A binder at this site had to satisfy two kinds of chemistry at once: the backbone hydrogen-bonding groups along the edge of a β-strand, and a neighboring helical surface of leucines and phenylalanines bordered by arginines. The target was a SAM-dependent methyltransferase from Bradyrhizobium, possibly a single domain of it, and the binder was a 72-residue miniprotein. All structures and binding outcomes described here were predicted by computation, and none was measured.

Target sequence: MPDLTEDALRRSGIKRSMRVLDLQCGTGEASLLIARLTGYCGLVVGVDRSAEAVDAAERRATLAGCCYWTRFVTADPTAFVPHGRFDAAVVRLPLLRQVKRVTFLRLSDCVRPGGILLVLGKPAGDVDSILHRFGSRLS

Starting binder sequence: MKEEEEKKKSNEIIFIIRYDYDNDNNKRVFSLEVELGKKKKKVADTMSDSELEELFKLLLSLVKDEKSKKKK

Computed backbone of the complex, before any changes:
């Protein structure tokens, strides 16, 4: 997985008191960075299909002192669409190969107005195509 | 200062999609920013739902799949 930092998440818009969905949370590495940024008034919901990973994430959260505002769910992250609103949702770039188009669109529906969807990862190719495709839309 | 820390963070990227609402046209819109290293660049604003779908396809193309070359 990428070397994600607390500073990178803060620059991307994760703030105190946010409710954040972390898809494919694994053993909780990113979820705990997010939890440090949101603080105890926020909430981090981590989702992973591996019960072993979820168990490890829960243990890690307890040891780090943030289990009271983190929750970890064993479920398929490629089809998981929670009921309710989040301030932010986080998805990994490799997961997009497994996510259905409708699920991706519904994640944007689960984020409140003014909220964010973060796609994290190390792209296998050049991102210039995205910059060129959308760059003329700035004004 | 630690150049090794900067080298360890190379190629890390965050695509930031902000959800917003266009009151003048009564529709949701999106903006896209890209964070690479310590730099953040605004790429687009006022994207529609259909442009968000196009973004999904472009993001998917950045997930290299060499195994897809397998013949049937």
């Amino acid at each position: 997985m990428p070397d994600l930092t607390e500073d990178a998440l803060r620059r991307s818009g994760i703030k105190r008191s946010m409710r954040v969905l972390d898809l494919q949370c694994g053993t909780g590495e990113a979820s705990l960075l997010i939890a440090r940024l949101t603080g105890y008034c926020g909430l981090v919901v981590g989702v992973d299909r591996s019960a072993e990973a979820v168990d490890a994430a829960e243990r890690r959260a307890t040891l780090a002192g943030c289990c009271y505002w983190t929750r970890f769910v064993t479920a398929d992250p490629t089809a998981f669409v929670p009921h309710g609103r989040f301030d932010a949702a986080v998805v990994r770039l490799p997961l997009l190969r497994q996510v259905k188009r409708v699920t991706f669109l519904r994640l944007s529906d689960c984020v409140r107005p003014g909220g964010i969807l973060l796609v994290l990862g190390k792209p296998a190719g050049d991102v210039d195509s995205i910059l060129h495709r959308f760059g003329s839309r700035l004004s | 200062m630690k150049e090794e820390e900067e080298k360890k963070k190379s190629n890390e990227i965050i695509f930031i999609i902000r959800y917003d609402y266009d009151n003048d046209n009564n529709k949701r819109v999106f903006s896209l920013e890209v964070e690479l290293g310590k730099k953040k660049k605004k790429v687009a604003d006022t994207m529609s739902d259909s442009e968000l779908e196009e973004l999904f396809k472009l993001l998917l193309s950045l997930v290299k799949d060499e195994k897809s070359k397998k013949k049937k």

In the starting model, the binder's first strand, from Ile13 to Tyr19, paired with target residues Gly114 to Gly121. Its second helix lay against target Leu93, Leu96, Phe104 and Phe134. Each trial introduced substitutions into the binder and was compared with the parent sequence, meaning the best design up to that point.

The first trial, Lys9Arg, altered a loop residue that had no persistent contact with the target. The variant ranked about level with the parent sequence and was not kept. The arginine only grazed target Asp3, so exchanging one cation for another probably added little at this peripheral position.

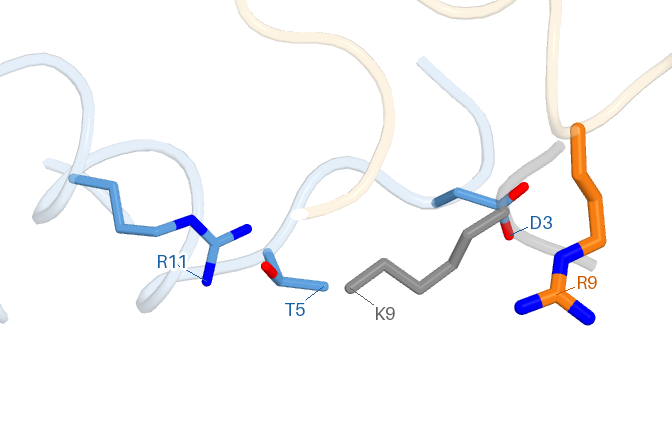
Lys9Arg near target Asp3, Thr5 and Arg11, with the old side chain in gray, the new one in orange and target residues in blue. Here and below, any dashes link polar atoms that lie close in one sampled model; the text goes by what most predictions agree on, which may be fewer bonds.

Glu12Pro/Tyr19Ile changed both ends of the pairing strand. Glu12 had brushed target Leu4, Thr5, Gly121 and Lys122, while Tyr19 packed against target Val111 and formed backbone hydrogen bonds with Gly114 and Gly115. The pair was predicted to strengthen binding and became the parent sequence. Pro12 rested on target Pro2 and Asp3. Ile19 retained the tyrosine's contacts and added target Ser108, which also gained a hydrogen bond from binder Arg28. A β-branched residue suits a strand and proline may steady the preceding loop, but this trial could not separate their contributions.

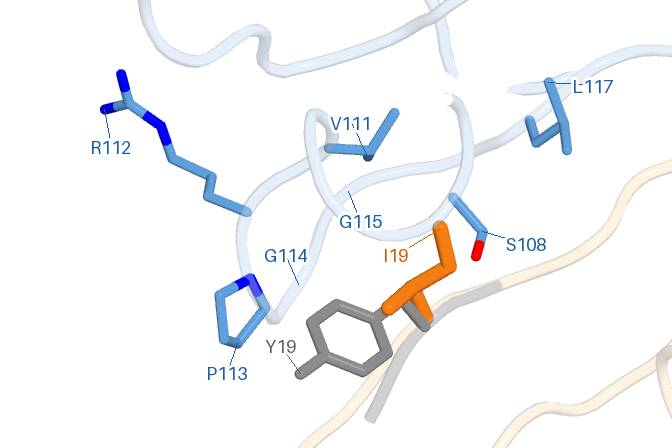
Tyr19Ile with target Ser108, Val111, Gly114 and Gly115.

Leu55Glu replaced a helix residue that lay against target Phe134. It was computed to be unfavorable and was discarded. Glu55 formed a salt bridge with target Arg137 but left the phenyl ring, and an exposed ion pair probably could not repay the lost hydrophobic packing.

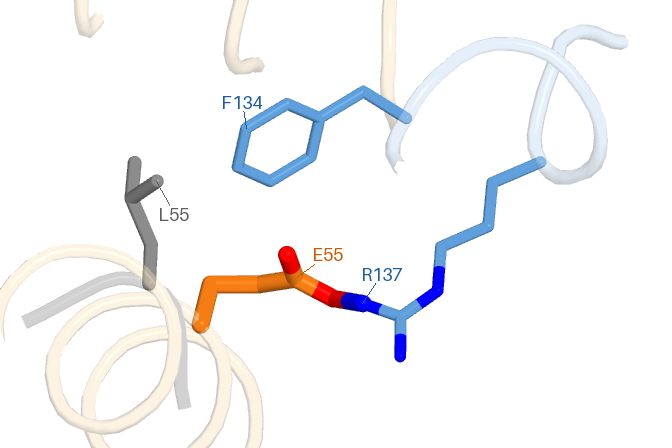
Leu55Glu with target Phe134 and Arg137.

Further along the helix, Leu60Pro changed a residue in contact with target Leu96. This variant ranked worse. Pro60 still reached Leu96 and added packing and a backbone hydrogen bond with target Arg97, but binder Leu58 and Leu59 lost contact with target Ile130 and Val119, respectively. Proline lacks an amide hydrogen and likely distorted the helix.

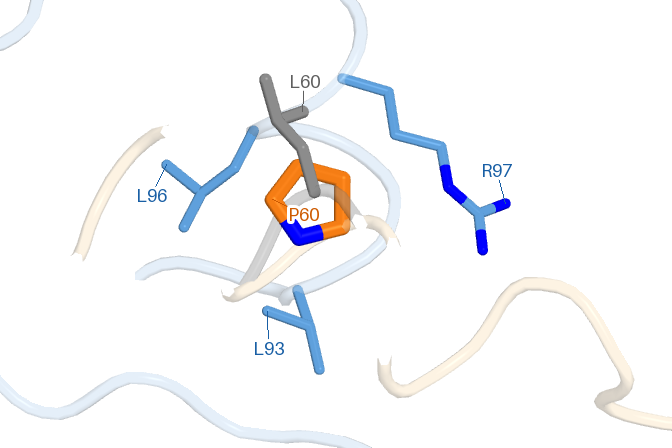
Leu60Pro with target Leu93, Leu96 and Arg97.

Glu66Ala removed a carboxylate that only skimmed target Lys122 and Ala124. Predicted binding was essentially unchanged, and the parent sequence stood. Ala66 made no lasting contact, suggesting that the glutamate had contributed little despite the nearby lysine.

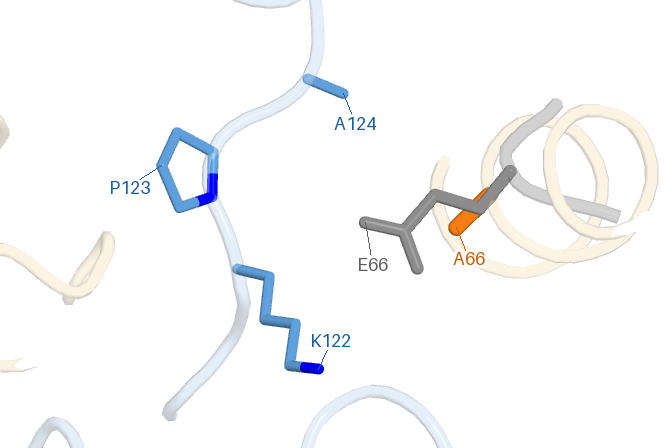
Glu66Ala with target Lys122, Pro123 and Ala124.

Phe56Leu/Leu60Phe exchanged two side chains a helical turn apart. Phe56 had spanned target Leu96, Arg101 and Phe104, and Leu60 had touched Leu96. The exchange was predicted to weaken binding and was dropped. Leu56 reached only Phe104, whereas Phe60 lay on Leu96 and Arg97. The relocated ring may have failed to replace the broad packing at position 56, although neither substitution was tested alone.

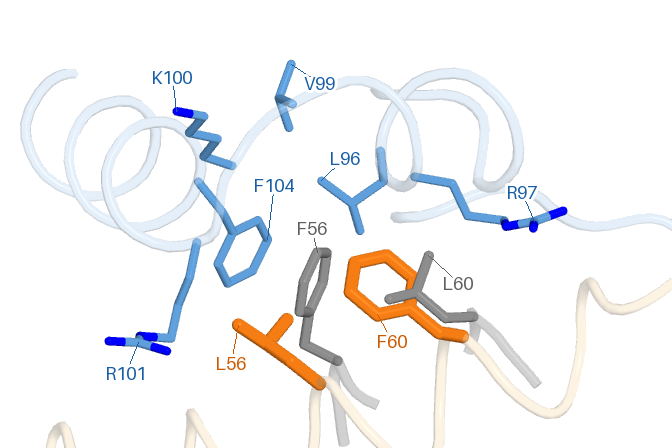
Phe56Leu/Leu60Phe with target Leu96, Arg97, Arg101 and Phe104.

In Ser10Asn/Ala44Val, the loop serine had lightly touched target Pro2 and Asp3, and the strand alanine had packed against target Phe134 and Leu138. The pair was computed to be neutral and was not retained. Both new residues kept the same partners, so position 44 apparently had room for valine without profiting from it.

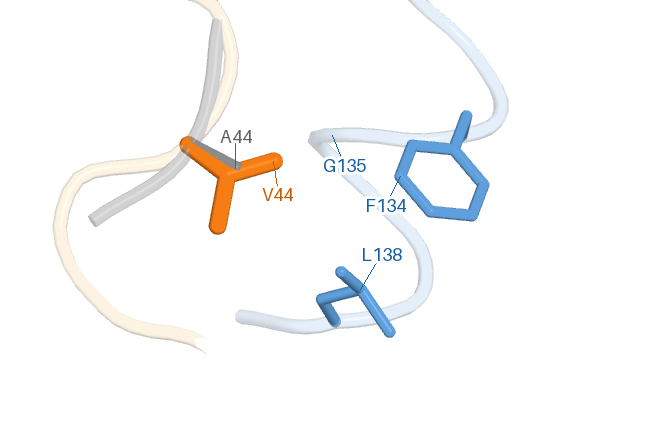
Ala44Val with target Phe134, Gly135 and Leu138.

Leu58Arg placed a charge on a helix position that contacted target Ile130 and Phe134. The ranking hardly moved, and leucine was kept. Arg58 lost Ile130 but stayed against Phe134, perhaps because its aliphatic stem could stand in for leucine while the charged tip reached solvent.

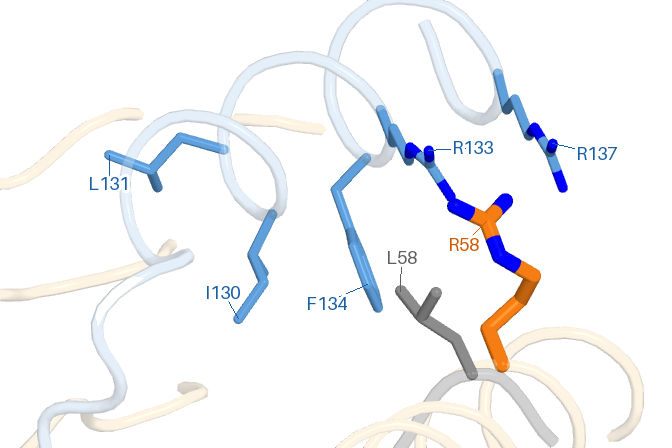
Leu58Arg with target Ile130, Arg133, Phe134 and Arg137.

Ile17Met altered a residue in the pairing strand that met target Leu117 through both backbone hydrogen bonding and side-chain packing. The substitution was computed to be unfavorable and was rejected. Met17 preserved both interactions, so the local contacts did not explain the result. Methionine's greater flexibility and lower strand propensity were possible causes.

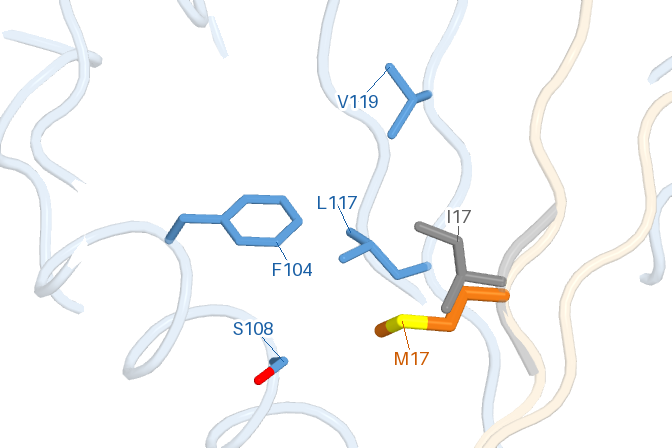
Ile17Met with target Phe104, Ser108, Leu117 and Val119.

Pro12Ala revisited the loop residue resting on target Pro2 and Asp3. It ranked alongside the parent sequence, which was retained. Ala12 only brushed target Asp3 and Gly121, so the proline ring appeared dispensable. This pointed toward Tyr19Ile as the source of the earlier gain, without excluding a benefit from removing Glu12.

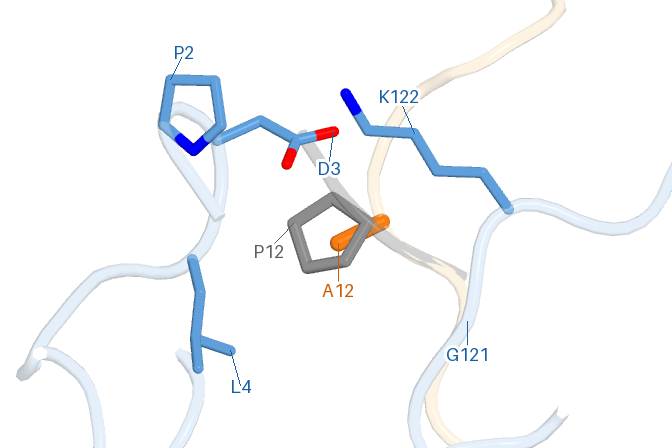
Pro12Ala with target Pro2, Asp3, Leu4 and Gly121.

Pro12Arg/Phe15Tyr changed the same proline together with Phe15, which packed on target Val119 and paired with its backbone. No appreciable change in binding was predicted, and neither substitution was kept. Arg12 hydrogen-bonded to the backbone of target Asp3 and lay against Asp3 and Leu4, but it also approached the like charge of target Arg11, which may have offset any gain. Tyr15 reproduced the phenylalanine's contacts.

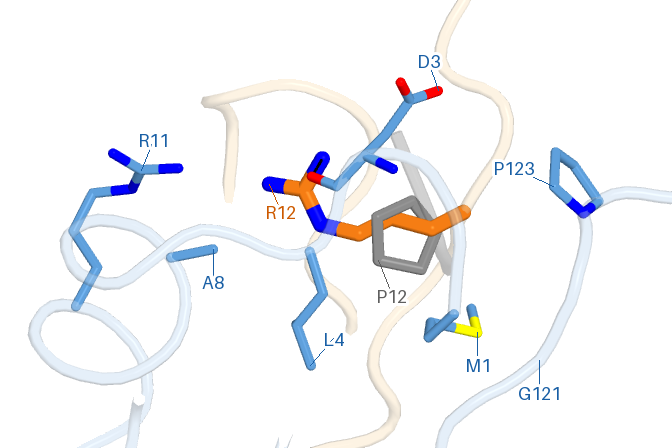
Pro12Arg with target Asp3, Leu4 and Arg11.

Val63Ala shortened a helix residue that sat against target Leu93, Pro94 and Arg97. The variant ranked better and became the new parent sequence. Ala63 kept Leu93, gave up Pro94 and formed a backbone hydrogen bond with Arg97, against which binder Lys64 now packed. Alanine favors helices more than valine does, and its smaller size may have let this segment settle closer to the arginine.

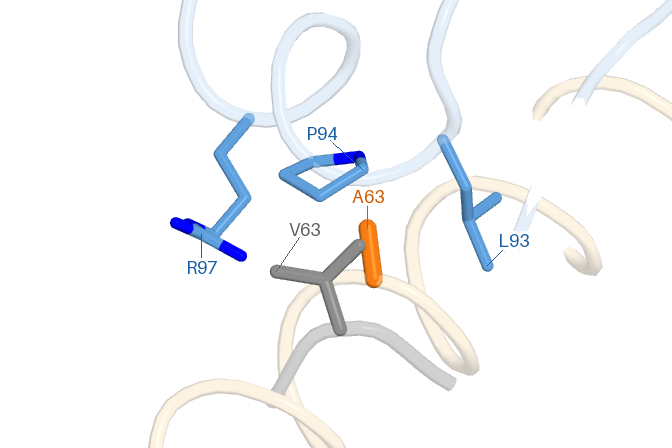
Val63Ala with target Leu93, Pro94 and Arg97.

Lys57Asp/Glu66Ala combined two helix substitutions. Lys57 had no stable target partner, and Glu66 now grazed target Leu93, Pro94, Gly121 and Lys122. The combination was computed to make little difference and was set aside. Ala66 again made no lasting contact. Asp57 formed a salt bridge with target Arg101 while binder Glu53 lost its own, so one ion pair seemed simply to replace another.

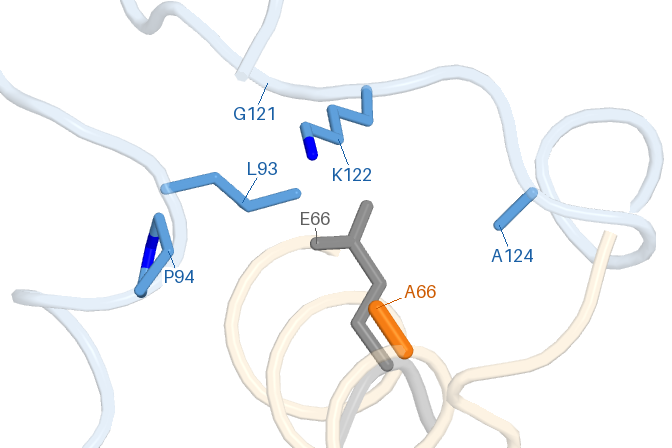
Glu66Ala with target Leu93, Pro94, Gly121 and Lys122.

Thr46Gly/Asp65Lys involved a loop residue and a helix residue, neither in sustained contact with the target. The variant ranked about the same and was not carried forward. The new residues also stayed clear of the target, which probably explained why added flexibility and a charge reversal were tolerated.

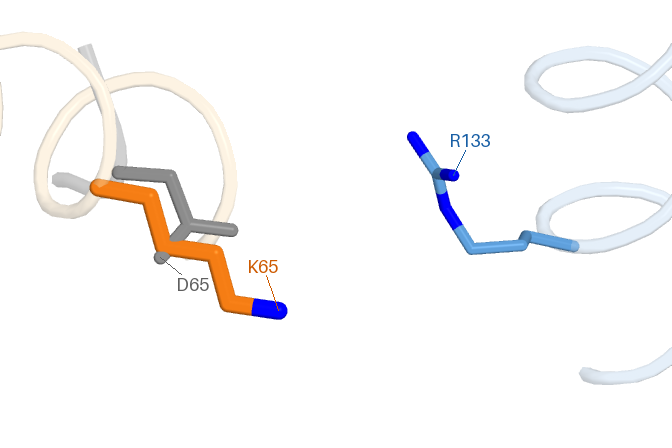
Asp65Lys with target Arg133.

Val34Ala/Val43Leu altered the second and third strands, where Val34 touched target Leu131 and Val43 touched target Phe134. Predicted binding held steady, and the parent sequence remained. Ala34 withdrew from the target while Leu43 took over Leu131, so the larger side chain may have compensated for the smaller one.

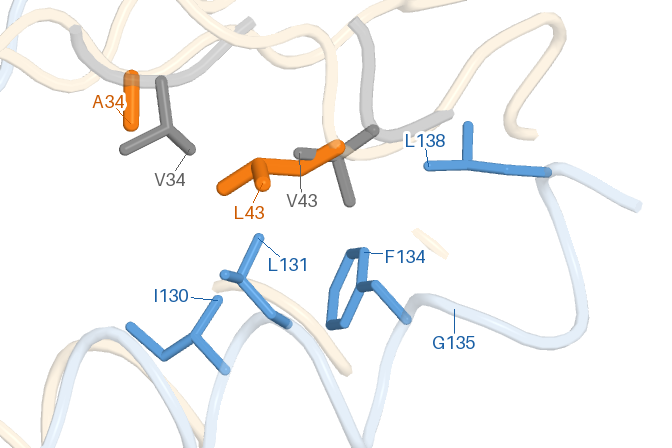
Val34Ala/Val43Leu with target Leu131 and Phe134.

Leu52Tyr/Leu59Gln replaced two helix leucines, the first packed against target Phe104 and Leu105 and the second against target Leu93 and Leu96. The pair was predicted to weaken binding severely and was discarded. The binder shifted on the target: Tyr52 lay against Arg101 and Phe104 and hydrogen-bonded to the Leu96 backbone, while Gln59 only skimmed target Ile130, Arg133 and Phe134. Extra bulk at position 52, a polar amide in a leucine patch at position 59, or both may have displaced the helix.

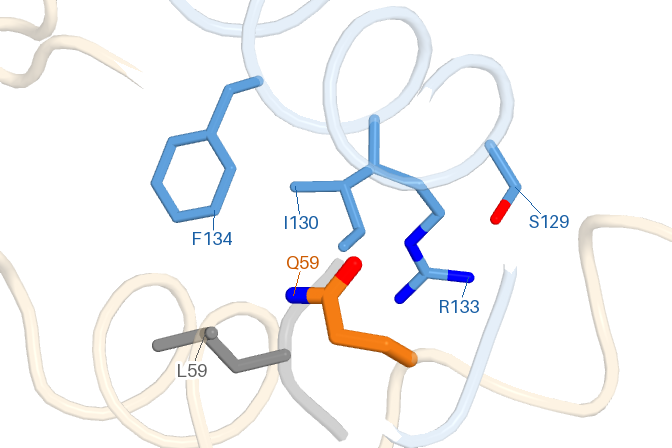
Leu59Gln with target Ile130, Arg133 and Phe134, the old binder superimposed on the new pose.

Ser10Tyr/Val43Glu changed the serine that brushed target Pro2 and Asp3 and the valine that contacted target Phe134. This variant ranked far worse and was rejected. Tyr10 made only glancing contact with target Asp3 and Lys122, and Glu43 lay against target Leu131. Leucine had been tolerated beside Leu131, so a carboxylate in these nonpolar surroundings was the likelier cause, though the tyrosine could not be ruled out.

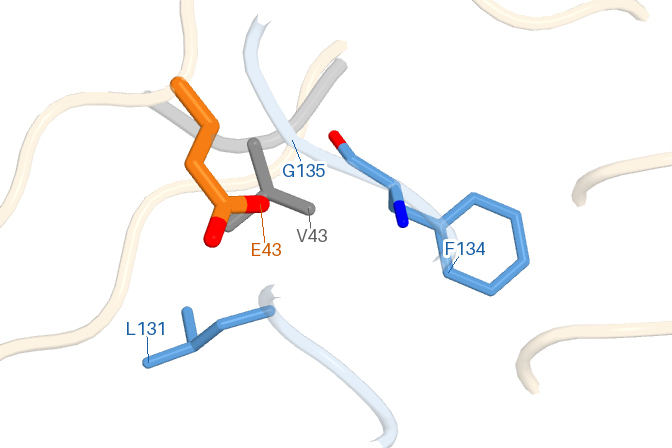
Val43Glu with target Leu131, Phe134 and Gly135.

In Glu35Ser/Glu54Arg, the strand residue Glu35 had packed against target Arg11 and formed a salt bridge with it, while Glu54 had no regular partner. The pair was computed to be roughly neutral and was not adopted. Ser35 lost contact, and Arg54 lay against target Arg137 despite their like charges. Solvent probably screened these peripheral charges.

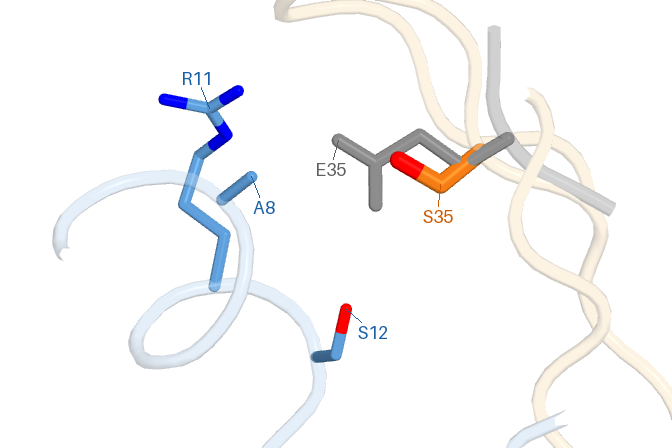
Glu35Ser with target Ala8, Arg11 and Ser12.

Lys64Glu reversed the charge of a helix residue lying against target Arg97. It ranked with the parent sequence and was not kept. Glu64 packed on the arginine without forming a salt bridge, suggesting that this contact depended little on charge.

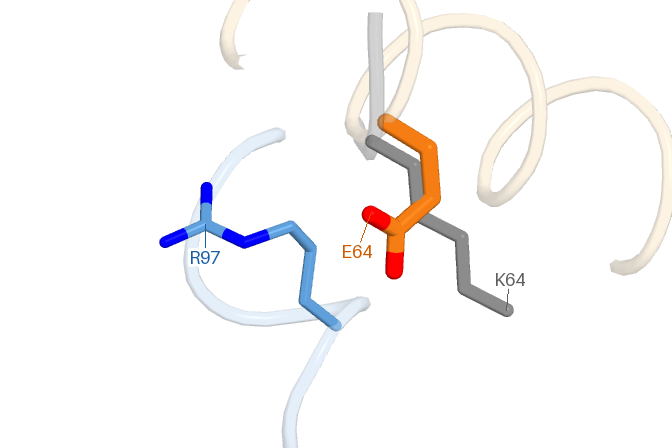
Lys64Glu with target Arg97.

The best design overall carried Glu12Pro/Tyr19Ile/Val63Ala. It ranked better than the starting design, and its interface was predicted with confidence.

Final binder sequence: MKEEEEKKKSNPIIFIIRIDYDNDNNKRVFSLEVELGKKKKKVADTMSDSELEELFKLLLSLAKDEKSKKKK

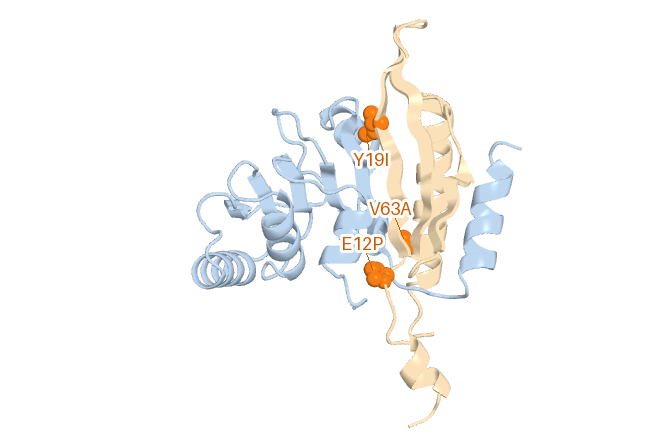
The final complex, with the target in pale blue, the binder in pale orange and side chains that differ from the start as orange spheres.

Overall, the predictions favored a binder strand, residues 13 to 19, paired with target Gly114 to Gly121. Isoleucine was preferred to methionine at position 17, facing target Leu117, and isoleucine at position 19 probably suited target Ser108 and Val111. On the binder helix they favored Leu55 against target Phe134 and a small alanine at position 63 beside target Leu93 and Arg97. Paired substitutions further suggested keeping Leu52, Phe56 and Leu59 over the target surface formed by Leu93, Leu96, Phe104 and Leu105, and a nonpolar residue at position 43 near target Leu131 and Phe134.

The predictions disfavored proline at helix position 60 and glutamate at position 55, and probably also glutamate at position 43 and a bulky or polar replacement for the leucines at 52 and 59. Binder positions 9, 12, 35, 54, 57, 58 and 64 to 66 tolerated changes of charge, and no new salt bridge came with a better ranking. The computed preference was for well-fitted nonpolar side chains on an undisturbed strand and helix.